# Nanobody substitutions at the interface with cytochrome b-c1 complex subunit 6

Target, cytochrome b-c1 complex subunit 6: FLLFPQEEEEELVDPLTTVREHCEQTEKCVKARERLELCDARVSSRSETEEQCTEELFDFLHARDHCVAHKLFSKLK

Starting nanobody, numbered sequentially along the chain: EVQLVESGGGVVQPGGSLRLSCAASGFSISGYFLYWYRQAAGIERELIASIDTRGSTIYVDSVKGRFTISRDNSENTMYLQMNSLRAEDTGLYYCAALKLLFGGFGEYWGQGTLVTVSS

Predicted structure:
């Protein structure tokens, strides 16, 4: 079900963008984004903290890239 | 109009240096996570460096000690200083910015700048 029909703005969809968006919905990527969101919320609510969210960012990006690579590699077969 | 525009790519000899810039327009980078990807011919795009909203950095092993990511929020620009370049560093370099939103995120990508390391 398309919730937001396109009207005046035609979407130019790069195929890589489409695969990436599908990968973002996987359980692994959703969980990684949730960990990043929780880390960012903690860090943003404090004025003095040594906590960093760079590992959570890296984990999310890595999980998404792994999914994308797997999908693109399977098309080469 | 929201854009990220990379610049600073070029041809350089092995052992040389380049500094890439990623200038943002249409939004402020101050609330964004920033990162660089690169893509060599025949290979998938790979994350090489990231920097969080407060300046903390992570690098992949292949560039650690040679590349430095930085951000200048007042210039609305991210940088990648690349030293001791090798032939395997050749590729398109993309910058990206990500901001967390309630229930999702927004992400912007640049179009890429070409780095060629060859003798």
């Amino acid at each position: 079900f398309l919730l937001f029909p396109q009207e005046e703005e035609e979407e130019l969809v790069d195929p890589l963008t489409t695969v990436r968006e599908h990968c973002e919905q996987t359980e692994k990527c959703v969980k990684a984004r949730e960990r990043l969101e929780l880390c960012d919320a903690r860090v943003s609510s404090r004025s003095e903290t040594e906590e960093q969210c760079t590992e959570e960012l890296f984990d999310f990006l890595h999980a998404r890239d792994h999914c994308v690579a797997h999908k693109l590699f399977s098309k080469l077969k | 109009e929201v854009q990220l525009v990379e610049s600073g790519g070029g041809v350089v000899q092995p052992g040389g240096s380049l500094r890439l810039s990623c200038a943002a327009s249409g939004f402020s980078i101050s609330g964004y996570f920033l990162y660089w990807y690169r893509q060599a011919a025949g290979i998938e795009r790979e994350l090489i460096a990231s920097i969080d909203t407060r300046g903390s950095t992570i690098y992949v092993d292949s560039v650690k000690g040679r590349f430095t990511i930085s951000r200048d929020n007042s210039e609305n620009t991210m940088y990648l200083q690349m030293n001791s370049l090798r032939a395997e560093d050749t590729g398109l370099y993309y910058c990206a910015a990500l901001k967390l939103l309630f229930g999702g995120f927004g992400e912007y990508w640049g179009q890429g700048t070409l780095v060629t390391v060859s003798s």

Every structure and outcome described here was computed by a prediction model, and binding was never measured.

## CDR1 and the target's leucines

The first mutant carried p.Tyr35Met in the binder's CDR1, where the tyrosine had rested against target Leu57 and Leu61. The modelled interaction got weaker, and the starting design remained the current lead. The mutant could not be placed on the target with confidence. A broad, rigid ring probably covered these helical leucines better than a thin, flexible methionine could.

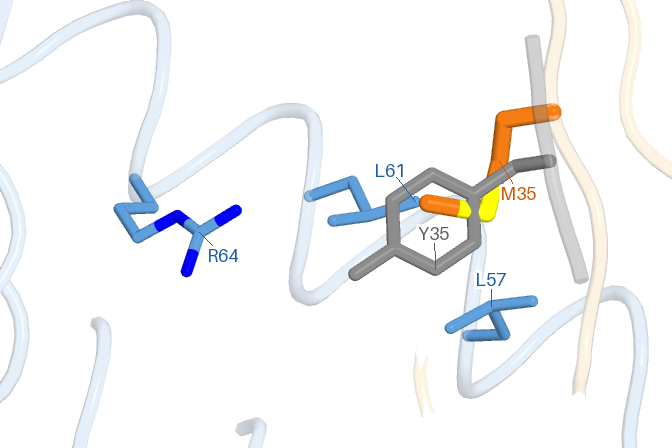
The p.Tyr35Met site, with the old side chain in gray, the new one in orange, and target Leu57, Leu61 and Arg64 in blue. In every panel, a dashed line is a polar contact in that particular model; some don't hold up in repeat predictions, and the text doesn't count them.

## CDR2 and the base of CDR3

Two CDR2 substitutions came together, p.Ser56Ala and p.Ile58Lys. The serine had hydrogen-bonded to target Gln52, while the isoleucine lay against target Thr54, Glu55 and Phe58. The pair strengthened the modelled interaction, and this mutant became the current lead.

Binder Lys58 kept the isoleucine's neighbours and added a salt bridge to target Glu55. Binder Ala56 still touched target Gln52 without the hydrogen bond, and binder Ser50 now met target Phe58. Lysine plausibly suited the site because its hydrocarbon stem could pack while its tip paired with an acid, although neither substitution was tested alone.

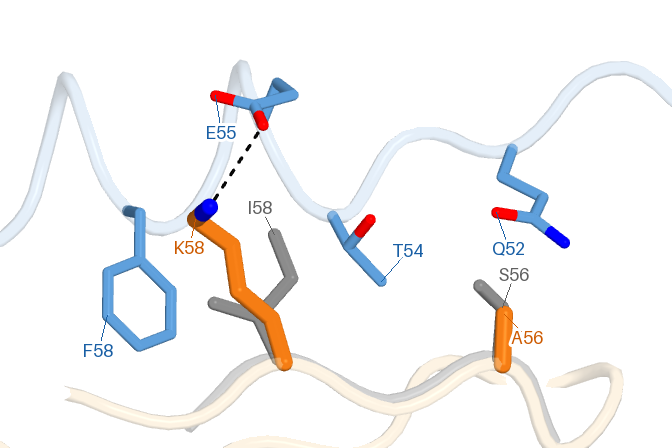
The substitutions p.Ser56Ala and p.Ile58Lys beside target Gln52, Thr54, Glu55 and Phe58.

The next mutant combined p.Asp52Ser in CDR2 with p.Glu107Arg in CDR3. The aspartate had touched target Thr54, and the glutamate had formed a salt bridge with target Arg64 while lying near the like-charged target Glu24. The modelled interaction became far weaker, so both were dropped. No reliable pose emerged. Repulsion from target Arg64 may have outweighed any attraction to Glu24, but the serine could also have contributed.

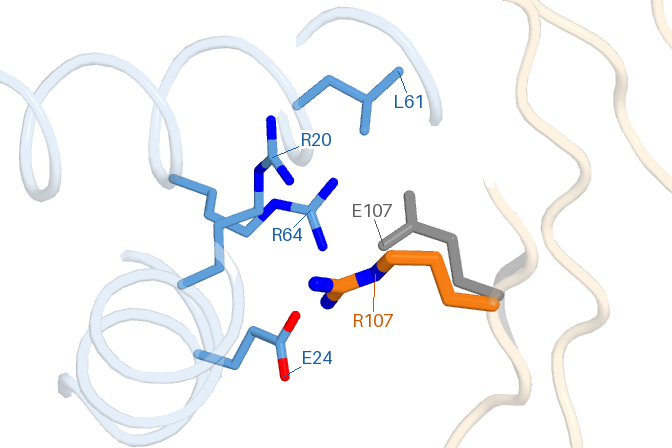
The p.Glu107Arg substitution laid onto the earlier design's pose, near target Arg20, Glu24 and Arg64.

In CDR2, p.Thr53Lys replaced a threonine that had no consistent contact with the target. A stronger modelled interaction followed, making this mutant the current lead. The lysine formed a salt bridge with target Asp40. Its length and positive charge probably let a previously idle position engage an acid on the target's helix.

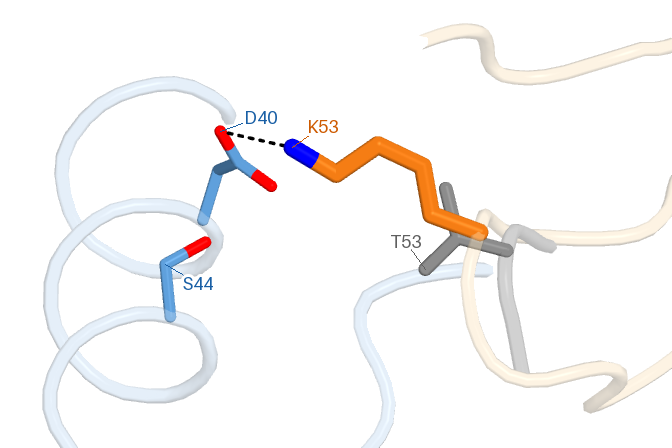
The p.Thr53Lys site with target Asp40 and Ser44.

## The loops facing target Glu37, Val43 and Thr54

The CDR3 substitution p.Phe102Gly removed a ring that had no steady partner on the target. The modelled interaction was essentially unchanged, and the current lead was retained. The new glycine only grazed target Glu37, while the backbone of binder Gly103 gained a hydrogen bond to that residue. The ring seemed to contribute little, or its loss was offset by the backbone contact.

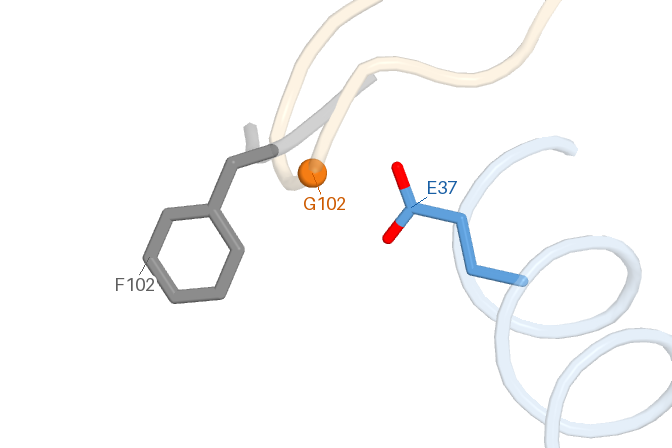
The p.Phe102Gly site next to target Glu37.

Back in CDR2, p.Asp52Lys and p.Arg54Leu changed residues that had leaned on target Thr54 and Val43, respectively. Together they made the modelled interaction much weaker, and neither was kept. With no dependable pose, the cause stayed uncertain. Reversing a charge directly beside binder Lys53 may have disturbed the loop, and the leucine's share could not be separated.

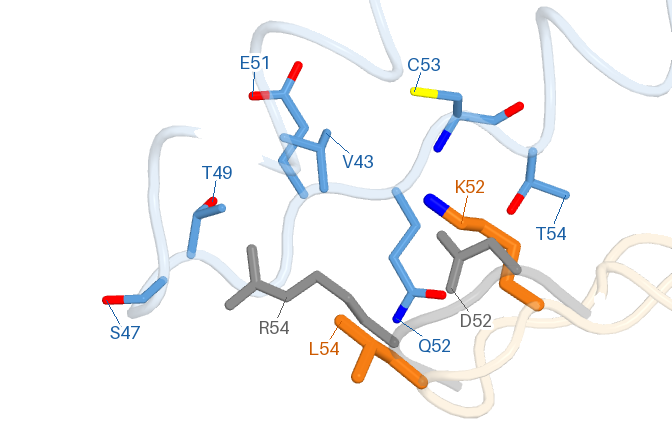
The substitutions p.Asp52Lys and p.Arg54Leu with target residues including Val43, Gln52, Cys53 and Thr54.

Another mutant paired p.Asp52Leu with p.Gly104Glu in CDR3. The aspartate had contacted target Thr54, and the glycine had brushed target Arg33 and Glu37. The strength of the modelled interaction hardly moved, so the current lead stood.

Binder Leu52 spread across target Gln52, Cys53, Thr54 and Leu57, whereas binder Glu104 only skimmed target Glu37. Binder Arg54 gained hydrogen bonds to the target backbone at Val43 and Arg46, and binder Trp109 met target Arg20. However, binder Phe33 lost its packing with target Cys53, as did binder Leu100 with target Asp40. Gains and losses may have cancelled. At least in this pairing, binder position 52 did not need a negative charge.

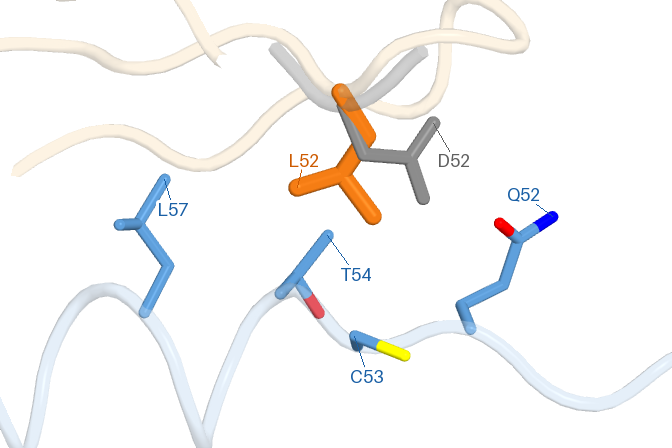
The p.Asp52Leu site among target Gln52, Cys53, Thr54 and Leu57.

## The helical face and its edges

The substitutions p.Tyr35Trp in CDR1 and p.Leu100Arg in CDR3 were made together. The tyrosine had covered target Leu57 and Leu61, and the leucine had sat against target Leu36, Glu37 and Asp40. The modelled interaction weakened sharply, and the mutant was set aside.

The tryptophan touched only target Leu61, and the arginine exchanged the leucine's packing for a hydrogen bond to the backbone of target Glu37. Binder Phe105 also shifted from target Glu24 and Phe60 toward Leu36 and Glu37. The larger side chains probably spoiled a close nonpolar fit, though either could have been mainly responsible.

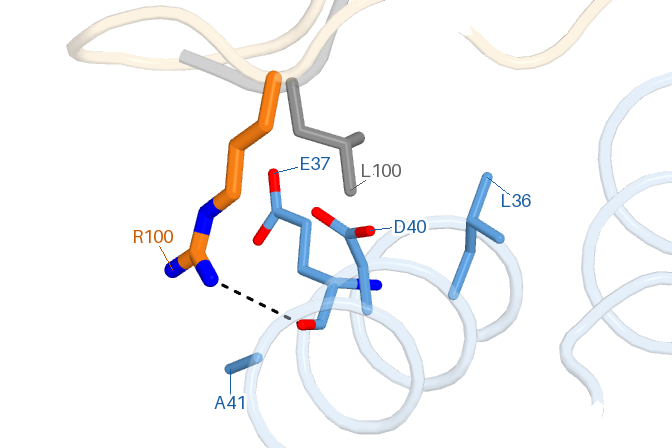
The p.Leu100Arg site with target Leu36, Glu37, Asp40 and Ala41.

Next came p.Arg54Ser in CDR2 with p.Glu107Leu in CDR3. The arginine had touched target Val43, and the glutamate had paired with target Arg64 close to Glu24. The result was a far weaker modelled interaction, which left the current lead in place. The prediction settled on no trustworthy arrangement. Leucine could not sustain the salt bridge to target Arg64, a plausible cause that was confounded by the shorter side chain at binder position 54.

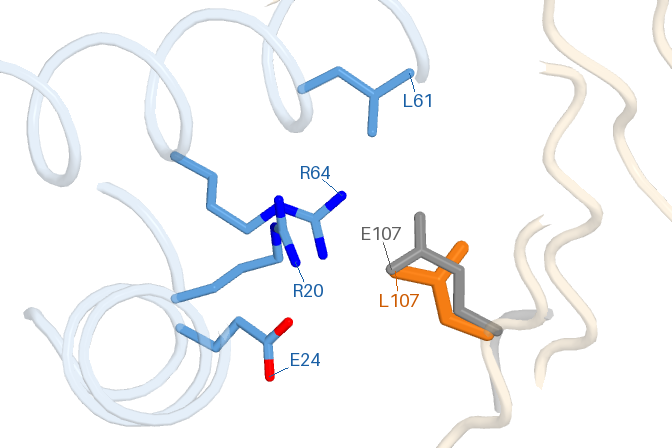
The p.Glu107Leu substitution superimposed on the earlier design's pose, with target Arg20, Glu24, Leu61 and Arg64.

On its own, p.Gly104Arg replaced the CDR3 glycine that lightly touched target Arg33 and Glu37. It left the modelled interaction about as strong as before and was not carried forward. The arginine made only glancing contact with target Glu37, while binder Trp109 came to rest on target Arg20. No salt bridge appeared, suggesting that a nearby opposite charge was not enough without suitable geometry.

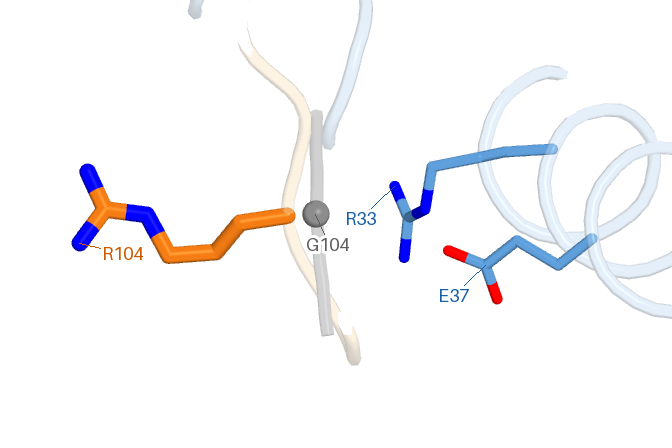
The p.Gly104Arg site near target Arg33 and Glu37.

In CDR2, p.Ala56His enlarged the residue lying against target Gln52. No appreciable change in the modelled interaction resulted, and alanine stayed. Histidine touched the same glutamine and found no further partner, so this edge apparently had room for a ring but offered it no advantage.

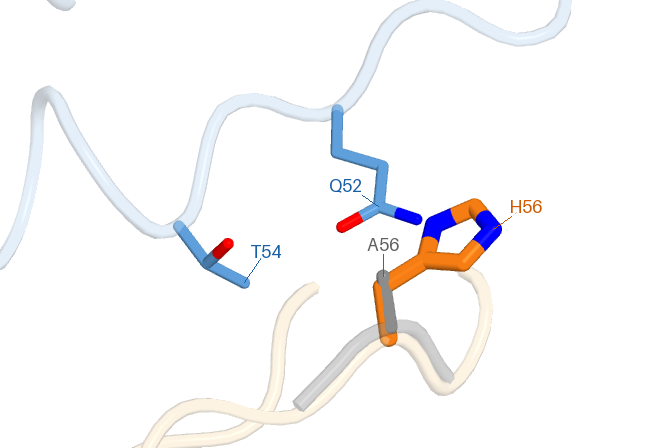
The p.Ala56His site beside target Gln52 and Thr54.

A CDR3 mutant combined p.Gly104Tyr and p.Glu107Trp. The glycine had been just within reach of target Arg33 and Glu37, and the glutamate had held its salt bridge to target Arg64. The modelled interaction came out much weaker, and both substitutions were discarded. New contacts could not be assigned reliably. The rings may have crowded the interface, but this was also another steep loss accompanying the removal of binder Glu107.

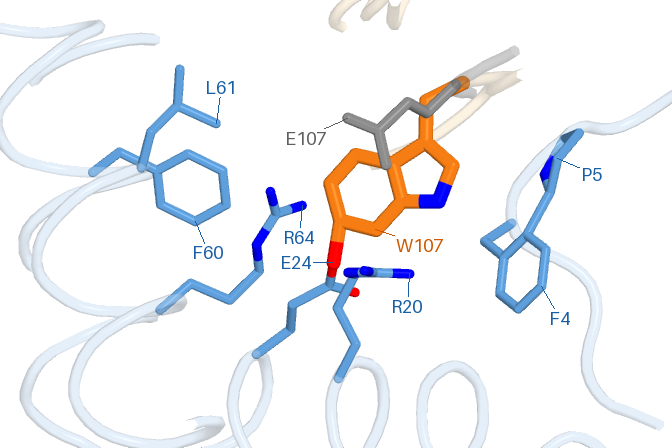
The p.Glu107Trp site with target residues including Arg20, Glu24, Phe60 and Arg64.

The following mutant joined p.Tyr59Val in CDR2 to p.Phe105Val in CDR3. The tyrosine had only grazed target Phe58, while the phenylalanine had pressed against target Glu24, Arg33 and Phe60. The modelled interaction grew stronger, and both valines entered the current lead.

Binder Val59 remained marginal to the interface, and binder Val105 kept target Arg33 and Phe60 but no longer reached Glu24. Binder Asp52 gained a hydrogen bond to the backbone of target Cys53, which lost its contact with binder Phe33, and binder Trp109 settled against target Arg20. Smaller side chains may have let the nanobody seat itself better, though the benefit could not be assigned to either valine.

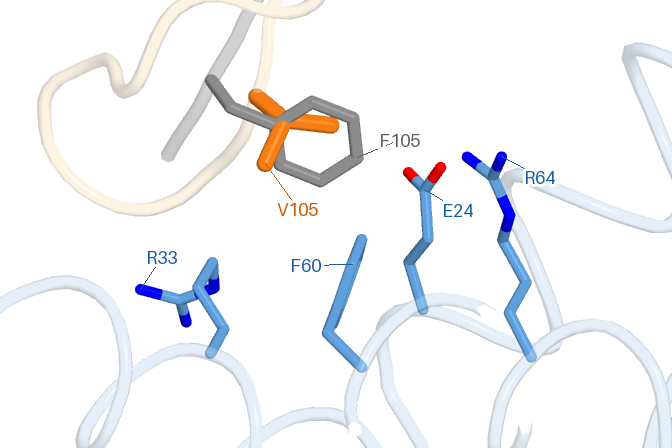
The p.Phe105Val site among target Glu24, Arg33, Phe60 and Arg64.

## CDR2 and the target's connecting loop

With p.Arg54Gly, CDR2 lost the side chain that had rested on target Val43. The modelled interaction stayed at about the same strength, and the current lead kept its arginine. Glycine made no lasting contact, so the packing on target Val43 appeared dispensable. This shifted suspicion for the earlier losses involving binder Arg54 toward the partner substitutions at positions 52 and 107, although glycine need not behave like leucine or serine.

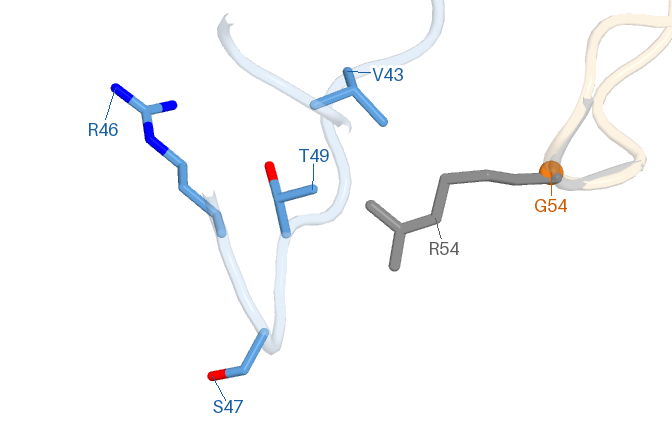
The p.Arg54Gly site with target Val43, Arg46, Ser47 and Thr49.

The substitution p.Asp52Asn in CDR2 was paired with p.Leu98Thr in CDR3. The aspartate had touched target Thr54 and hydrogen-bonded to the backbone of target Cys53, and the leucine had lain against target Phe60. This combination greatly weakened the modelled interaction and was not kept.

The asparagine bonded to the backbone of target Gln52 instead, the threonine had no stable contact, and binder Tyr35 parted from target Leu57. Reduced nonpolar cover on the helix was a likely contributor, as was a shift in CDR2, but their effects could not be told apart.

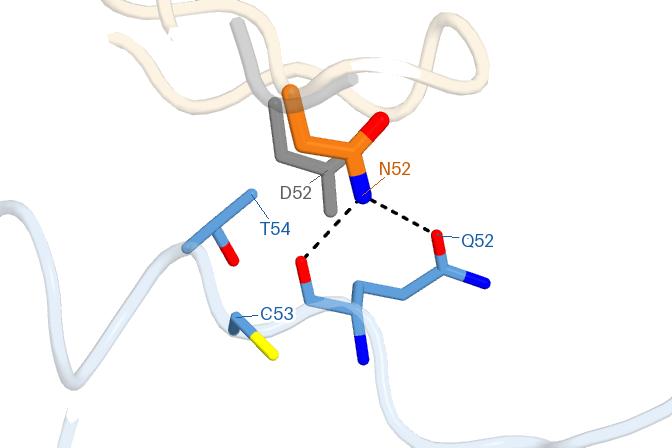
The p.Asp52Asn site beside target Gln52, Cys53 and Thr54.

The substitution p.Ala56Val altered the CDR2 alanine that touched target Gln52. The modelled interaction got weaker, so alanine was retained. Valine still met target Gln52, but binder Asp52 lost its hydrogen bond to the backbone of target Cys53. Because the larger histidine had been tolerated in an earlier lead, branching close to the backbone seemed a likelier cause than size.

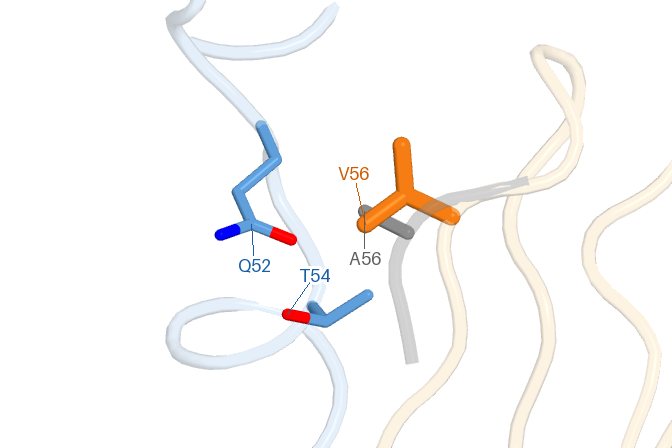
The p.Ala56Val site with target Gln52 and Thr54.

## The interface as a whole

The best-ranked design carried p.Thr53Lys, p.Ser56Ala, p.Ile58Lys, p.Tyr59Val and p.Phe105Val. Its modelled interaction was far stronger than that of the starting nanobody, and its interface was predicted with moderate confidence.

Final nanobody: EVQLVESGGGVVQPGGSLRLSCAASGFSISGYFLYWYRQAAGIERELIASIDKRGATKVVDSVKGRFTISRDNSENTMYLQMNSLRAEDTGLYYCAALKLLFGGVGEYWGQGTLVTVSS

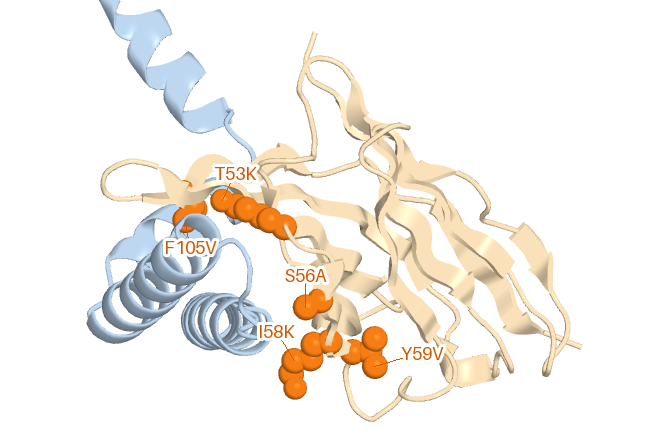
The whole final complex, with the target in pale blue, the binder in pale orange, and side chains that differ from the start as orange spheres.

The predictions favored a nonpolar centre fitted closely to the target's helices. Binder Phe33, Tyr35, Leu98, Leu100 and Val105 covered target Leu36, Leu57, Phe60 and Leu61, while binder Leu47, Ser50 and Val60 met target Phe58. In the binder's framework, Tyr37 hydrogen-bonded to target Asp65 and Trp109 rested on target Arg20, though neither was varied.

Around that centre, the predictions favored complementary charges: binder Lys53 for target Asp40, Lys58 for Glu55, and Glu107 for Arg64. Only the first was isolated by a single substitution. Binder position 56 suited alanine, position 52 accommodated aspartate or, in one pairing, leucine, and single substitutions at 54, 102 and 104 made little difference.

The predictions disfavored methionine at binder position 35 and valine at 56. On the less certain evidence of paired substitutions, they also argued against replacing binder Glu107, putting polar or charged residues in place of Leu98 or Leu100, enlarging Tyr35 to tryptophan, and using serine, lysine or asparagine at position 52.